# Fitting a nanobody loop to a putative amidophosphoribosyltransferase

A protein surface that mixes short strands, oily side chains and charges poses a chemical problem: a binder has to cover the nonpolar parts while compensating the polar groups for the water they lose. The site considered here is such a surface, on a putative amidophosphoribosyltransferase from Lewinellaceae, and the binder is a nanobody. All structures are computed models of the pair, and all outcomes are predictions drawn from them rather than measurements.

The target sequence, which may be a single domain of the protein: MEVKIACPKCDWEPDGHKHWICDNCSTVFDTFETTGICPSCKKQFKDTECISCTKLSPHLDWYRNLDDWLMEQLAKIRERILADTE

The starting nanobody: QWQLVESGGGLVQAGGSLRLSCTASGFTFSLVNMGWYRQTAGNEREWVALIDSDGSTDYADSVKGRFTISRDNAKNTVYLQMNSLKPEDTAVYYCTAYRPSDGSTRPIYWGQGTPVTVSS

Co-folded model of the target and the binder:
């Protein structure tokens, strides 16, 4: 299972391009490459506006399957450690 | 659909002037921030100037005192007056727009670009 990044409201998927601007320092960046952090001034943003539908959503809500993916990664790490130490 | 159309680029001698215009549609112009970026071949786009929805301006150090950004909300148009042009100002100039934000990342919208060449 992979984490999918898509607009929570219209399912538009980010294309890897720098579409977003930091309101503190005017840096243009891909907010999904940096998990909502301006790469220049390090300001953390909580919400992200969709370029397609223009609606604002919590940045975290864009990451689909994140909880399931995290549980899967933890299960793989646990399996690897137990196999090596037991 | 947000649309930004630049005009006014061209060839000019060093020390000369150009005025760039950008006409916007598809949004409430008076409520957004407008700006200009420029790009030379092989490089990333460089910020040049910003005018916010309240009319406050800011400029990159390399253009301060030479360039002036202004807006005419009645015409949905932003301008960049470029004076005392240098060969280093040669670039494709892009008009930009974005909503003001408080704690949110907003998309930035781009025009098609207008080329400016400053000959020595």
């Amino acid at each position: 299972m992979e984490v999918k990044i898509a607009c929570p409201k219209c399912d538009w998927e980010p294309d890897g391009h720098k579409h977003w601007i930091c309101d503190n320092c005017s840096t243009v960046f891909d907010t999904f490459e940096t998990t909502g952090i301006c790469p220049s001034c390090k300001k953390q943003f909580k919400d992200t506006e969709c370029i397609s539908c223009t609606k604002l959503s919590p940045h975290l809500d864009w990451y689909r399957n994140l909880d399931d993916w995290l549980m899967e990664q933890l299960a793989k790490i646990r399996e690897r450690i137990l196999a090596d130490t037991e | 659909q947000w649309q930004l159309v630049e005009s006014g680029g061209g060839l000019v001698q060093a020390g000369g002037s150009l005025r760039l215009s950008c006409t916007a549609s598809g949004f409430t112009f008076s409520l957004v921030n407008m700006g200009w970026y420029r790009q030379t071949a092989g490089n990333e786009r460089e910020w040049v100037a910003l005018i916010d929805s309240d009319g406050s301006t800011d400029y990159a150090d390399s253009v301060k005192g030479r360039f002036t950004i202004s807006r005419d909300n009645a015409k949905n148009t932003v301008y960049l007056q470029m004076n005392s042009l240098k060969p280093e100002d040669t670039a494709v100039y892009y008009c930009t727009a974005y909503r003001p934000s408080d704690g949110s990342t907003r998309p930035i919208y781009w025009g098609q670009g207008t080329p400016v060449t400053v000959s020595s």

Numbering is sequential along each chain and follows no antibody scheme. The binder's CDR3 loop starts out hydrogen-bonded to the target backbone at His19, Ile21, Lys46, Asp47 and Glu49. Every mutation lies in this loop, and the contact partners named are the target's. Each mutant is compared with its parent, the best design up to that point.

## 1. What does R106F/Y109A do?

Binder Arg106 forms a salt bridge with target Glu49, while Tyr109 only grazes Glu49, Ile51 and Thr54. The mutant is disfavored by the calculation, and the parent stays.

Phe106 keeps the backbone hydrogen bond to Ile21 and lies against Glu49 and Leu56, but cannot pair with a charge. Ala109 has no lasting contact, and binder Thr105 rearranges, losing Phe29. The missing salt bridge is a plausible cause, though either mutation could contribute.

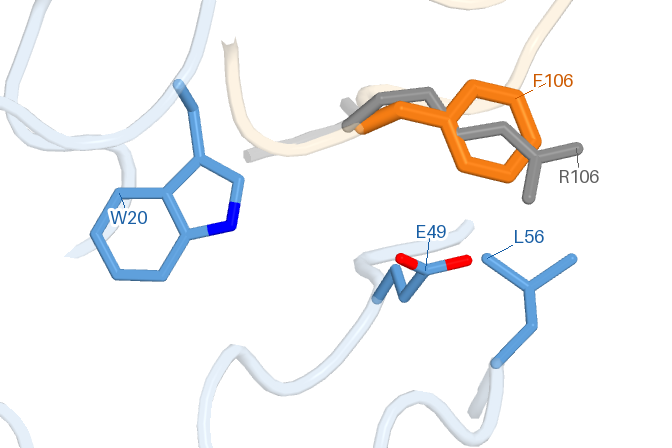
R106F beside target Trp20, Glu49 and Leu56, with the old side chain gray, the new one orange and the target's residues blue. These views use one predicted model apiece and draw its polar contacts as dashes; a bond that most other predictions lack is treated as absent in the text.

## 2. How does S104F/I108M fare?

Binder Ser104 rests against target Asp47 and Leu56. Ile108 covers Ile21 and Val28, and its backbone bonds to His19. The predicted loss is large, so both mutations are dropped.

The model finds no reliable placement for this binder, leaving no contacts to explain the result. A bulky ring at 104 or a flexible chain at 108 might fit poorly.

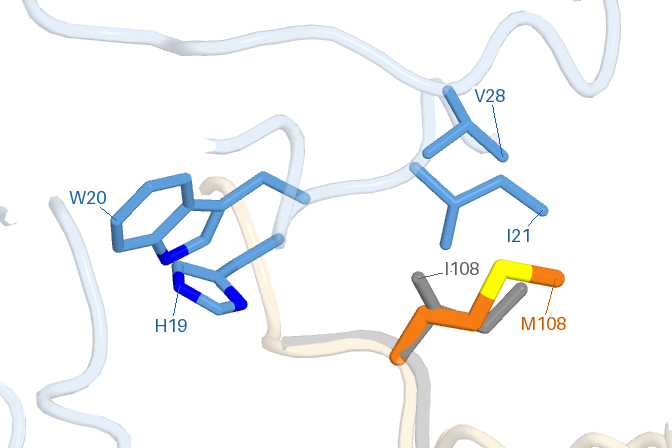
I108M with target His19, Trp20, Ile21 and Val28.

## 3. What is the effect of Y98H/G103D?

Binder Tyr98 leans on target Ile21, and Gly103 shares a backbone hydrogen bond with Lys46. The predicted effect is positive, and this mutant becomes the parent.

His98 and Asp103 preserve those contacts. Nearby, binder Asp102 gains a backbone hydrogen bond to Lys43 but approaches the like-charged Asp23, to which Ser101 loses its hydrogen bond. These mixed changes do not clearly explain the gain.

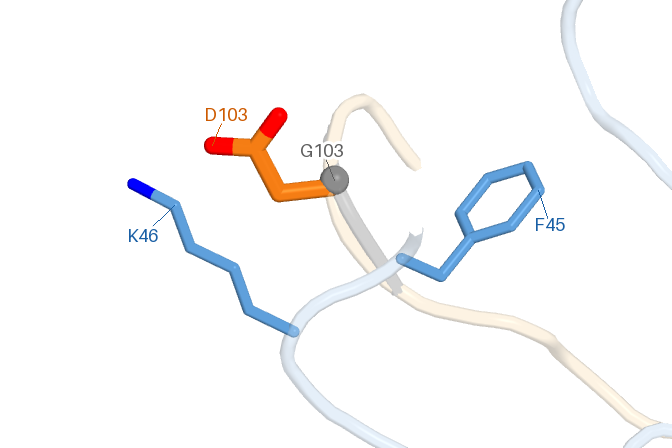
G103D next to target Phe45 and Lys46.

## 4. What happens with S104G/T105V?

Binder Ser104 touches target Asp47 and Leu56. Thr105 sits in a pocket formed by Trp20, Phe29, Thr31 and Phe45, with its hydroxyl bonded to Thr48 and the Asp47 backbone. The calculation favors the mutant, and both mutations are carried forward.

Val105 occupies the same pocket, also contacts Thr48, and keeps the backbone pairing with Asp47 and Glu49. Gly104 makes only faint contact. Valine has threonine's shape with a methyl in place of the hydroxyl, which probably suits the aromatic lining. Glycine may also help by letting the loop settle.

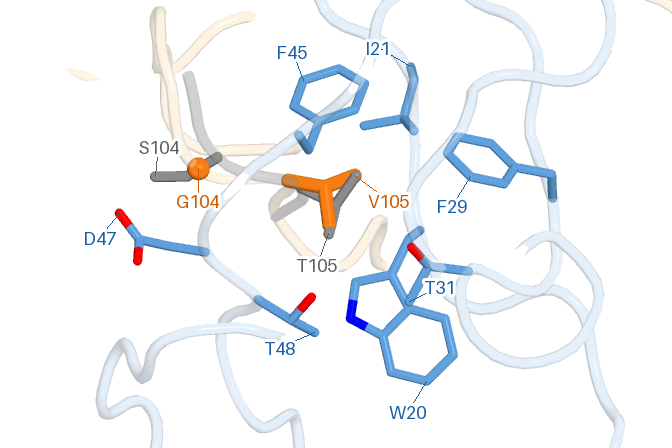
S104G/T105V among target Trp20, Phe29, Thr31, Phe45, Asp47 and Thr48.

## 5. How does R99H/D103V compare with the parent?

Binder Arg99 makes a salt bridge to target Glu49, and the Asp103 backbone bonds to Lys46. By the model, this mutant is far less likely to bind, and it is set aside.

His99 has no persistent partner, and Val103 merely brushes Lys46 and Asp47. The binder's framework residues Tyr37 and Trp47 also lose their interactions with target Ser26. This suggests that weakening the loop's attachments shifts the whole nanobody.

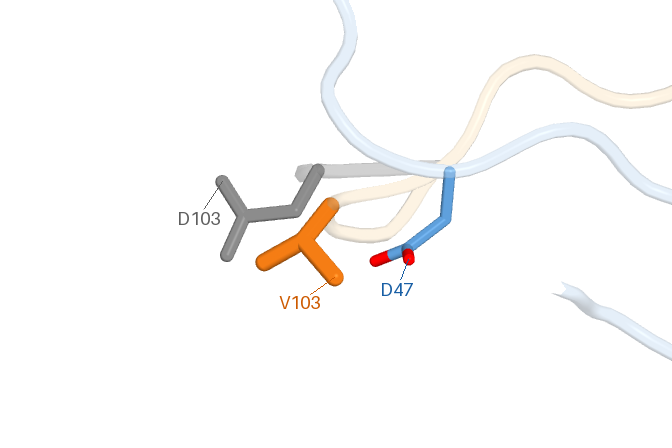
D103V near target Asp47.

## 6. What follows from P107V/I108V?

Binder Pro107 lies against target Trp20, Glu49 and Ile51, while Ile108 covers Ile21 and Val28. The pair is predicted to be advantageous and joins the parent.

Both valines retain the earlier contacts, including the backbone bond from 108 to His19, and Val107 adds a backbone hydrogen bond to Glu49. Proline has no amide hydrogen to donate, so replacing it probably improves pairing with the target strand. The contribution of Val108 cannot be separated.

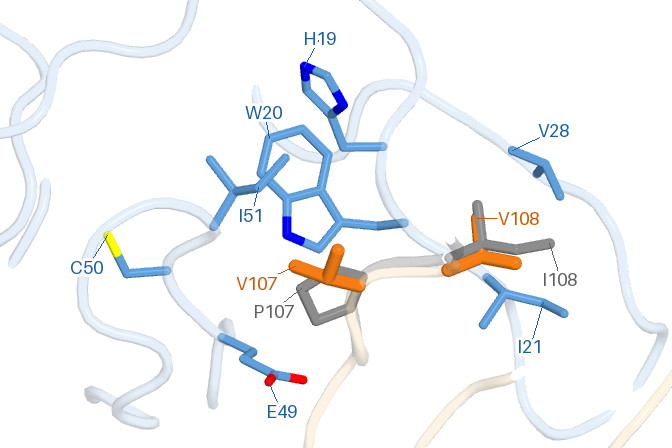
P107V/I108V against target His19, Trp20, Ile21, Val28, Glu49 and Ile51.

## 7. What does V105K/V107Y do?

Binder Val105 fills the target's aromatic pocket, and Val107 contacts Trp20, Glu49 and Ile51. Replacing them this way is predicted to be severely damaging, so the valines remain.

No trustworthy complex emerges. Burying a lysine's charge among aromatic rings would be expected to cost a great deal, and tyrosine may be too large for position 107.

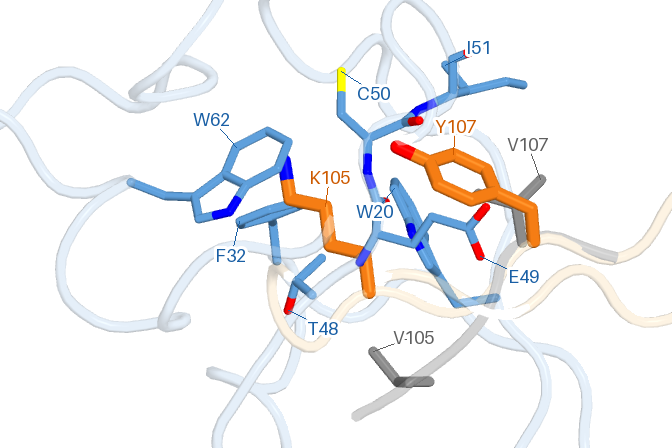
V105K/V107Y laid onto the parent's pose, with target Trp20, Phe32, Thr48, Glu49, Ile51 and Trp62.

## 8. How does G104S/V105Y fare?

Binder Gly104 skims target Phe45, Asp47 and Leu56, next to Val105 in the pocket. The calculation strongly disfavors the mutant, and the parent is retained.

Ser104 again meets Asp47 and Leu56. Tyr105 reaches farther than valine, hydrogen-bonding to the backbone of Gly36, Cys38, Lys43 and Phe45. However, binder Asp103 loses a backbone bond that the parent makes with Asp47, and Val108 leaves Ile21. The large ring seems to gain its contacts by displacing the rest of the loop.

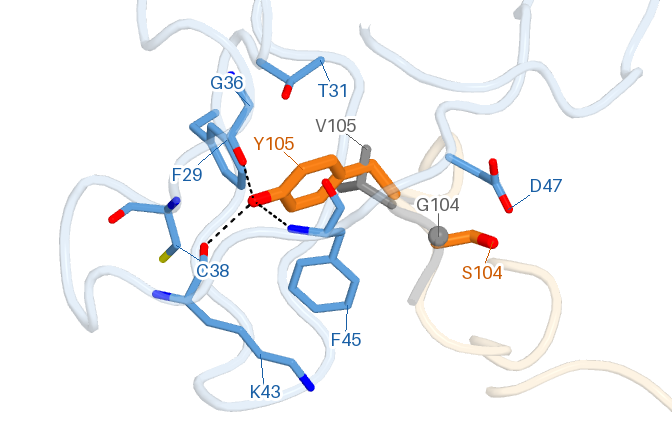
G104S/V105Y with target Phe29, Gly36, Cys38, Lys43, Phe45 and Asp47.

## 9. What is the effect of V105P/V107P?

Both binder valines touch target Trp20. Through their backbones, Val105 bonds to Asp47 and Glu49, and Val107 to Glu49. The result is a large predicted loss, and neither proline is kept.

The model cannot settle on a bound arrangement. Proline removes the amide hydrogen and restricts the backbone, which probably disrupts strand pairing. Earlier designs do dock with Pro107, so Pro105 is the stronger suspect.

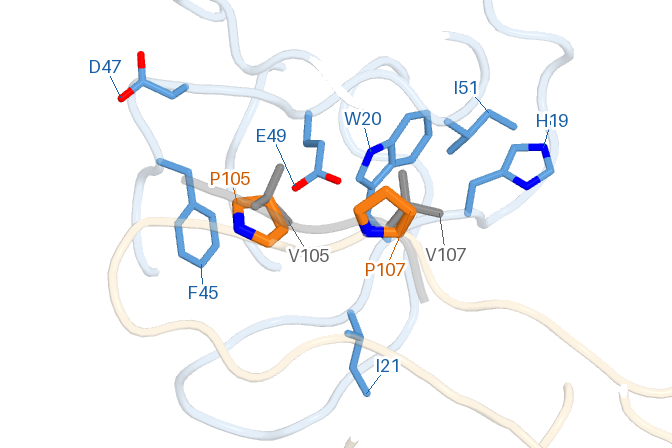
V105P/V107P with target Trp20, Phe45, Asp47, Glu49 and Ile51.

## 10. What happens with R106L/V107D?

Binder Arg106 pairs with the charge of target Glu49 and lies along Leu56, while Val107 meets Trp20, Glu49 and Ile51. The predicted effect is strongly negative, and the parent stands.

With no dependable complex to inspect, the explanation rests on general chemistry. The mutations remove a positive charge and add a negative one near Glu49, and aspartate is a poor match for Trp20 and Ile51.

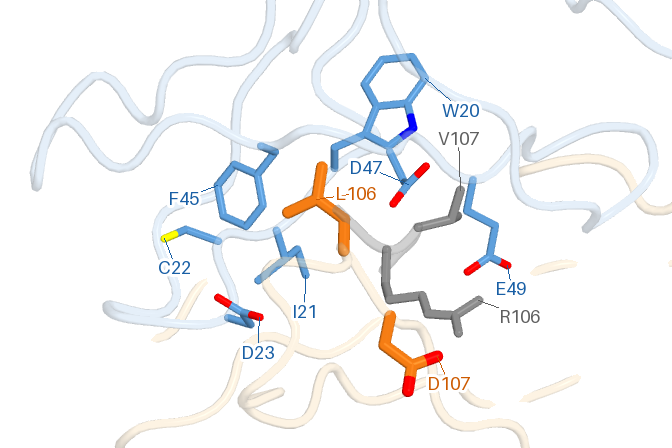
R106L/V107D with target Trp20, Ile21, Asp23, Asp47 and Glu49.

## 11. How does G104R/V108N compare with the parent?

Binder Gly104 makes only glancing contact, whereas Val108 rests on target Ile21 and Val28. The model rates this mutant much less likely to bind, and it is discarded.

Arg104 lies against Asp47 and Leu56 without forming a salt bridge. Asn108 keeps Ile21 and the backbone bond to His19 but loses Val28. A polar amide probably suits this oily patch poorly, and bulk at 104 may add to the cost.

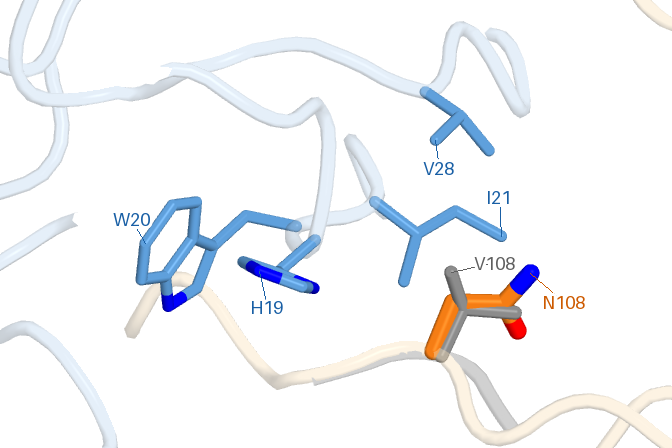
V108N beside target His19, Trp20, Ile21 and Val28.

## 12. What follows from G104R/R106E?

Binder Gly104 sits lightly by target Asp47 and Leu56, and Arg106 makes its salt bridge to Glu49. The mutations are predicted to be highly damaging and are not adopted.

Glu106 retains the backbone bond to Ile21 but sets a negative charge beside Glu49, probably turning attraction into repulsion. Arg104 contacts Asp47 and Leu56, while binder Asp103 loses its backbone bond to Asp47, so charge may not be the only problem.

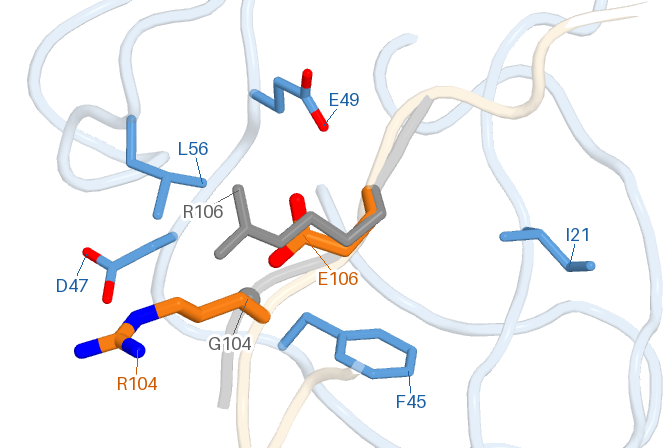
G104R/R106E with target Ile21, Phe45, Asp47, Glu49 and Leu56.

## 13. What does D103M/G104H do?

The backbone of binder Asp103 bonds to target Lys46 and Asp47, while Gly104 hardly engages the surface. This mutant is disfavored by the calculation, leaving the parent in place.

Met103 keeps the backbone bonds and adds side-chain contact with Lys46. His104 hydrogen-bonds to Asp47 and touches Leu56. These added contacts do not explain the loss, though the loop may need glycine's backbone freedom.

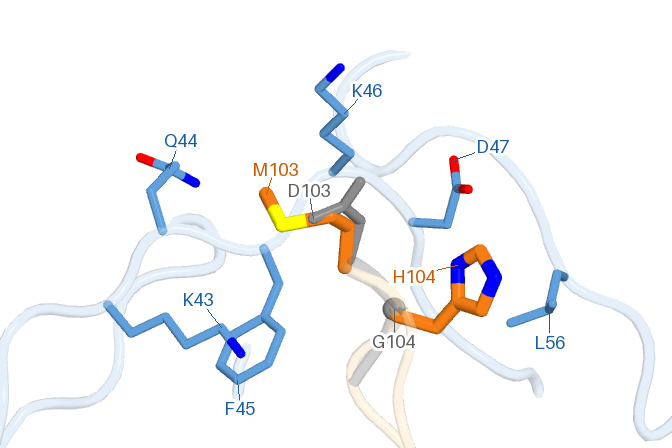
D103M/G104H near target Phe45, Lys46, Asp47 and Leu56.

## 14. How does G104I/V105W fare?

Binder Gly104 grazes the target, and Val105 nestles among Trp20, Phe29, Thr31, Phe45 and Thr48. A large loss is predicted, and both mutations are dropped.

Ile104 meets Asp47 and Leu56. Trp105 spreads as far as Cys22, Cys38 and Gln44 and bonds to the Gly36 backbone, while binder Ser101 gains a hydrogen bond to Asp23. Yet Asp103 loses its backbone pairing, and Arg106 no longer lies closely against Glu49. As with tyrosine, an oversized residue at 105 appears to unseat its neighbors.

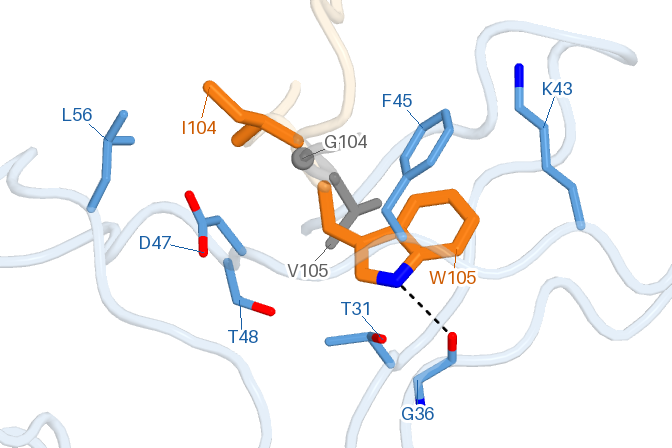
G104I/V105W among target Thr31, Gly36, Lys43, Phe45, Asp47 and Leu56.

## 15. What is the effect of V108L/Y109G?

Binder Val108 covers target Ile21 and Val28, and Tyr109 brushes Glu49 and Thr54. The predicted effect is negative, so the parent continues.

Leu108 keeps Ile21 and the His19 backbone bond but loses Val28, and Gly109 makes no lasting contact. Since leucine is also hydrophobic, shape may matter: valine and isoleucine branch next to the backbone, and both reach Val28. Glycine at 109 could also loosen the loop.

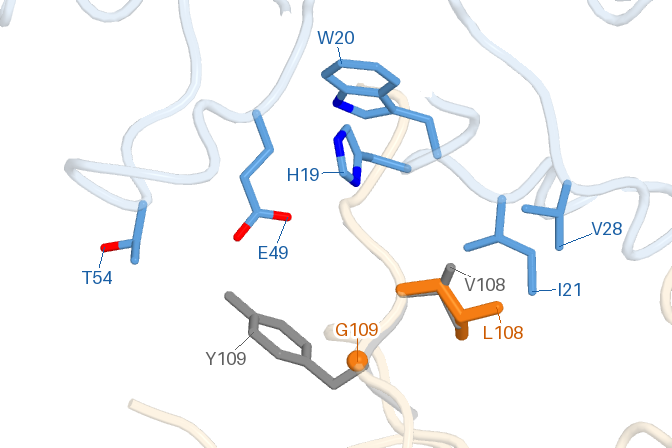
V108L/Y109G with target His19, Ile21, Val28, Glu49 and Thr54.

## 16. What happens with D103K/Y109R?

Binder Asp103 holds target Lys46 and Asp47 through its backbone, and Tyr109 lies at the fringe by Glu49 and Thr54. The mutations are predicted to be tolerated, with essentially no change, and the parent is kept.

Lys103 retains the bond to Lys46 but not the one to Asp47, and Arg109 only skims the target. Unless opposing effects cancel, charge seems to matter little at these positions.

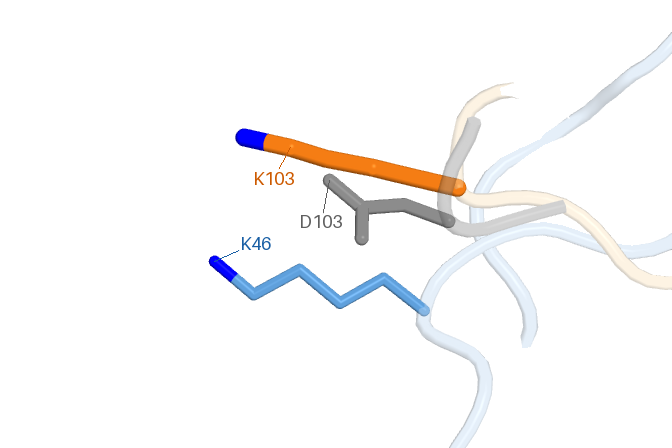
D103K beside target Lys46.

## 17. How does R99Y/G104R compare with the parent?

Binder Arg99 pairs with target Glu49, and Gly104 lightly touches Phe45, Asp47 and Leu56. The mutant is heavily disfavored by the calculation and goes no further.

Tyr99 finds no stable partner. Arg104 rests on Asp47 and Leu56, while binder Arg106 loses Leu56. Both the lost salt bridge and crowding are plausible causes. Every mutant with Arg104 shows a large predicted loss, but each carries another mutation too.

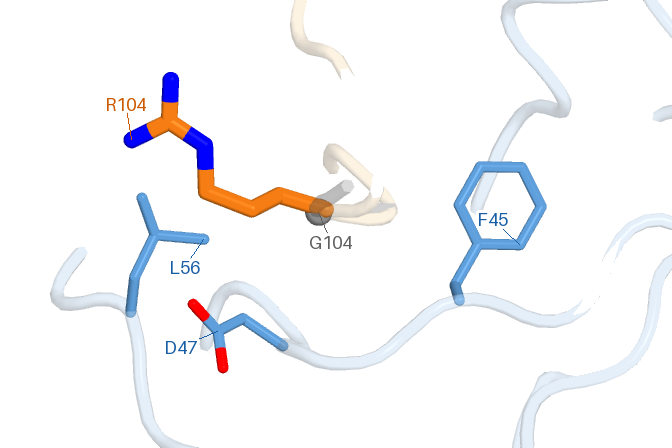
G104R near target Phe45, Asp47 and Leu56.

## 18. What follows from S101N/V107Y?

Binder Ser101 just reaches target Asp23, and Val107 contacts Trp20, Glu49 and Ile51. By the model, the mutant is less likely to bind, and the parent remains.

Asn101 settles against Asp23. Tyr107 keeps the backbone bond to Glu49 but trades its close side-chain contact there for His19, to which it hydrogen-bonds. Binder Tyr109 gains contact with Ile51. The contacts give no clear reason for the loss. Because Tyr107 still docks here, Lys105 is probably the greater problem in V105K/V107Y.

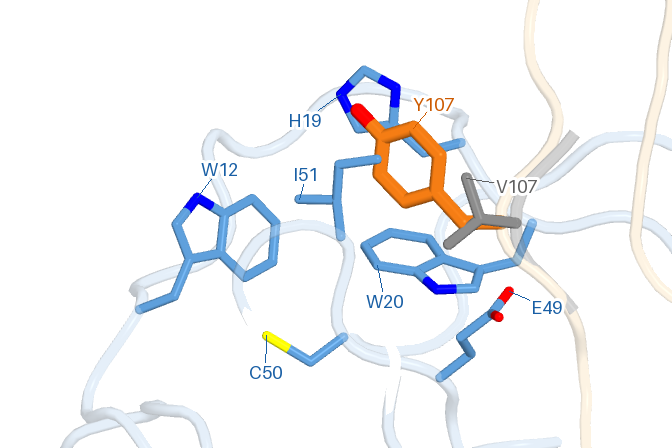
V107Y with target Trp12, His19, Trp20, Glu49 and Ile51.

## What does this target want from a binder?

The best design overall is mutant 6, which carries Y98H/G103D/S104G/T105V/P107V/I108V. It shows a large predicted gain over the start, and its interface is modeled with confidence.

Its sequence: QWQLVESGGGLVQAGGSLRLSCTASGFTFSLVNMGWYRQTAGNEREWVALIDSDGSTDYADSVKGRFTISRDNAKNTVYLQMNSLKPEDTAVYYCTAHRPSDDGVRVVYWGQGTPVTVSS

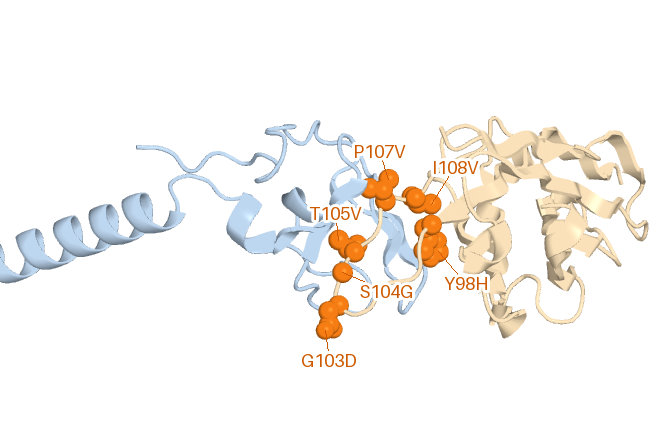
The whole final complex, with the target pale blue, the binder pale orange and the side chains that differ from the start as orange spheres.

The predictions favor a CDR3 that pairs its backbone with the target's: binder 103, 105 and 107 with target Lys46, Asp47 and Glu49, and binder 106 and 108 with Ile21 and His19. Compact, branched, nonpolar side chains suit this arrangement, with Val105 in the aromatic pocket, Val107 against Trp20 and Ile51, and Val108 over Ile21 and Val28. Glycine is preferred at 104, and arginines at 99 and 106 complement target Glu49. Positions 103 and 109 appear tolerant of a change in charge.

Around this core, binder His98 touches target Ile21. In the framework, binder Tyr37, Trp47 and Trp110 cover the patch formed by target Ser26 and Val28, and binder Glu44 pairs with target Lys18.

Because the mutations come in pairs, these preferences remain inferences. The predictions argue against large rings, charge or proline at 105 and 107, bulk at 104, polar or differently shaped side chains at 108, and removal of either arginine. They favor small side chains that keep the backbone paired over larger ones that simply touch more of the target.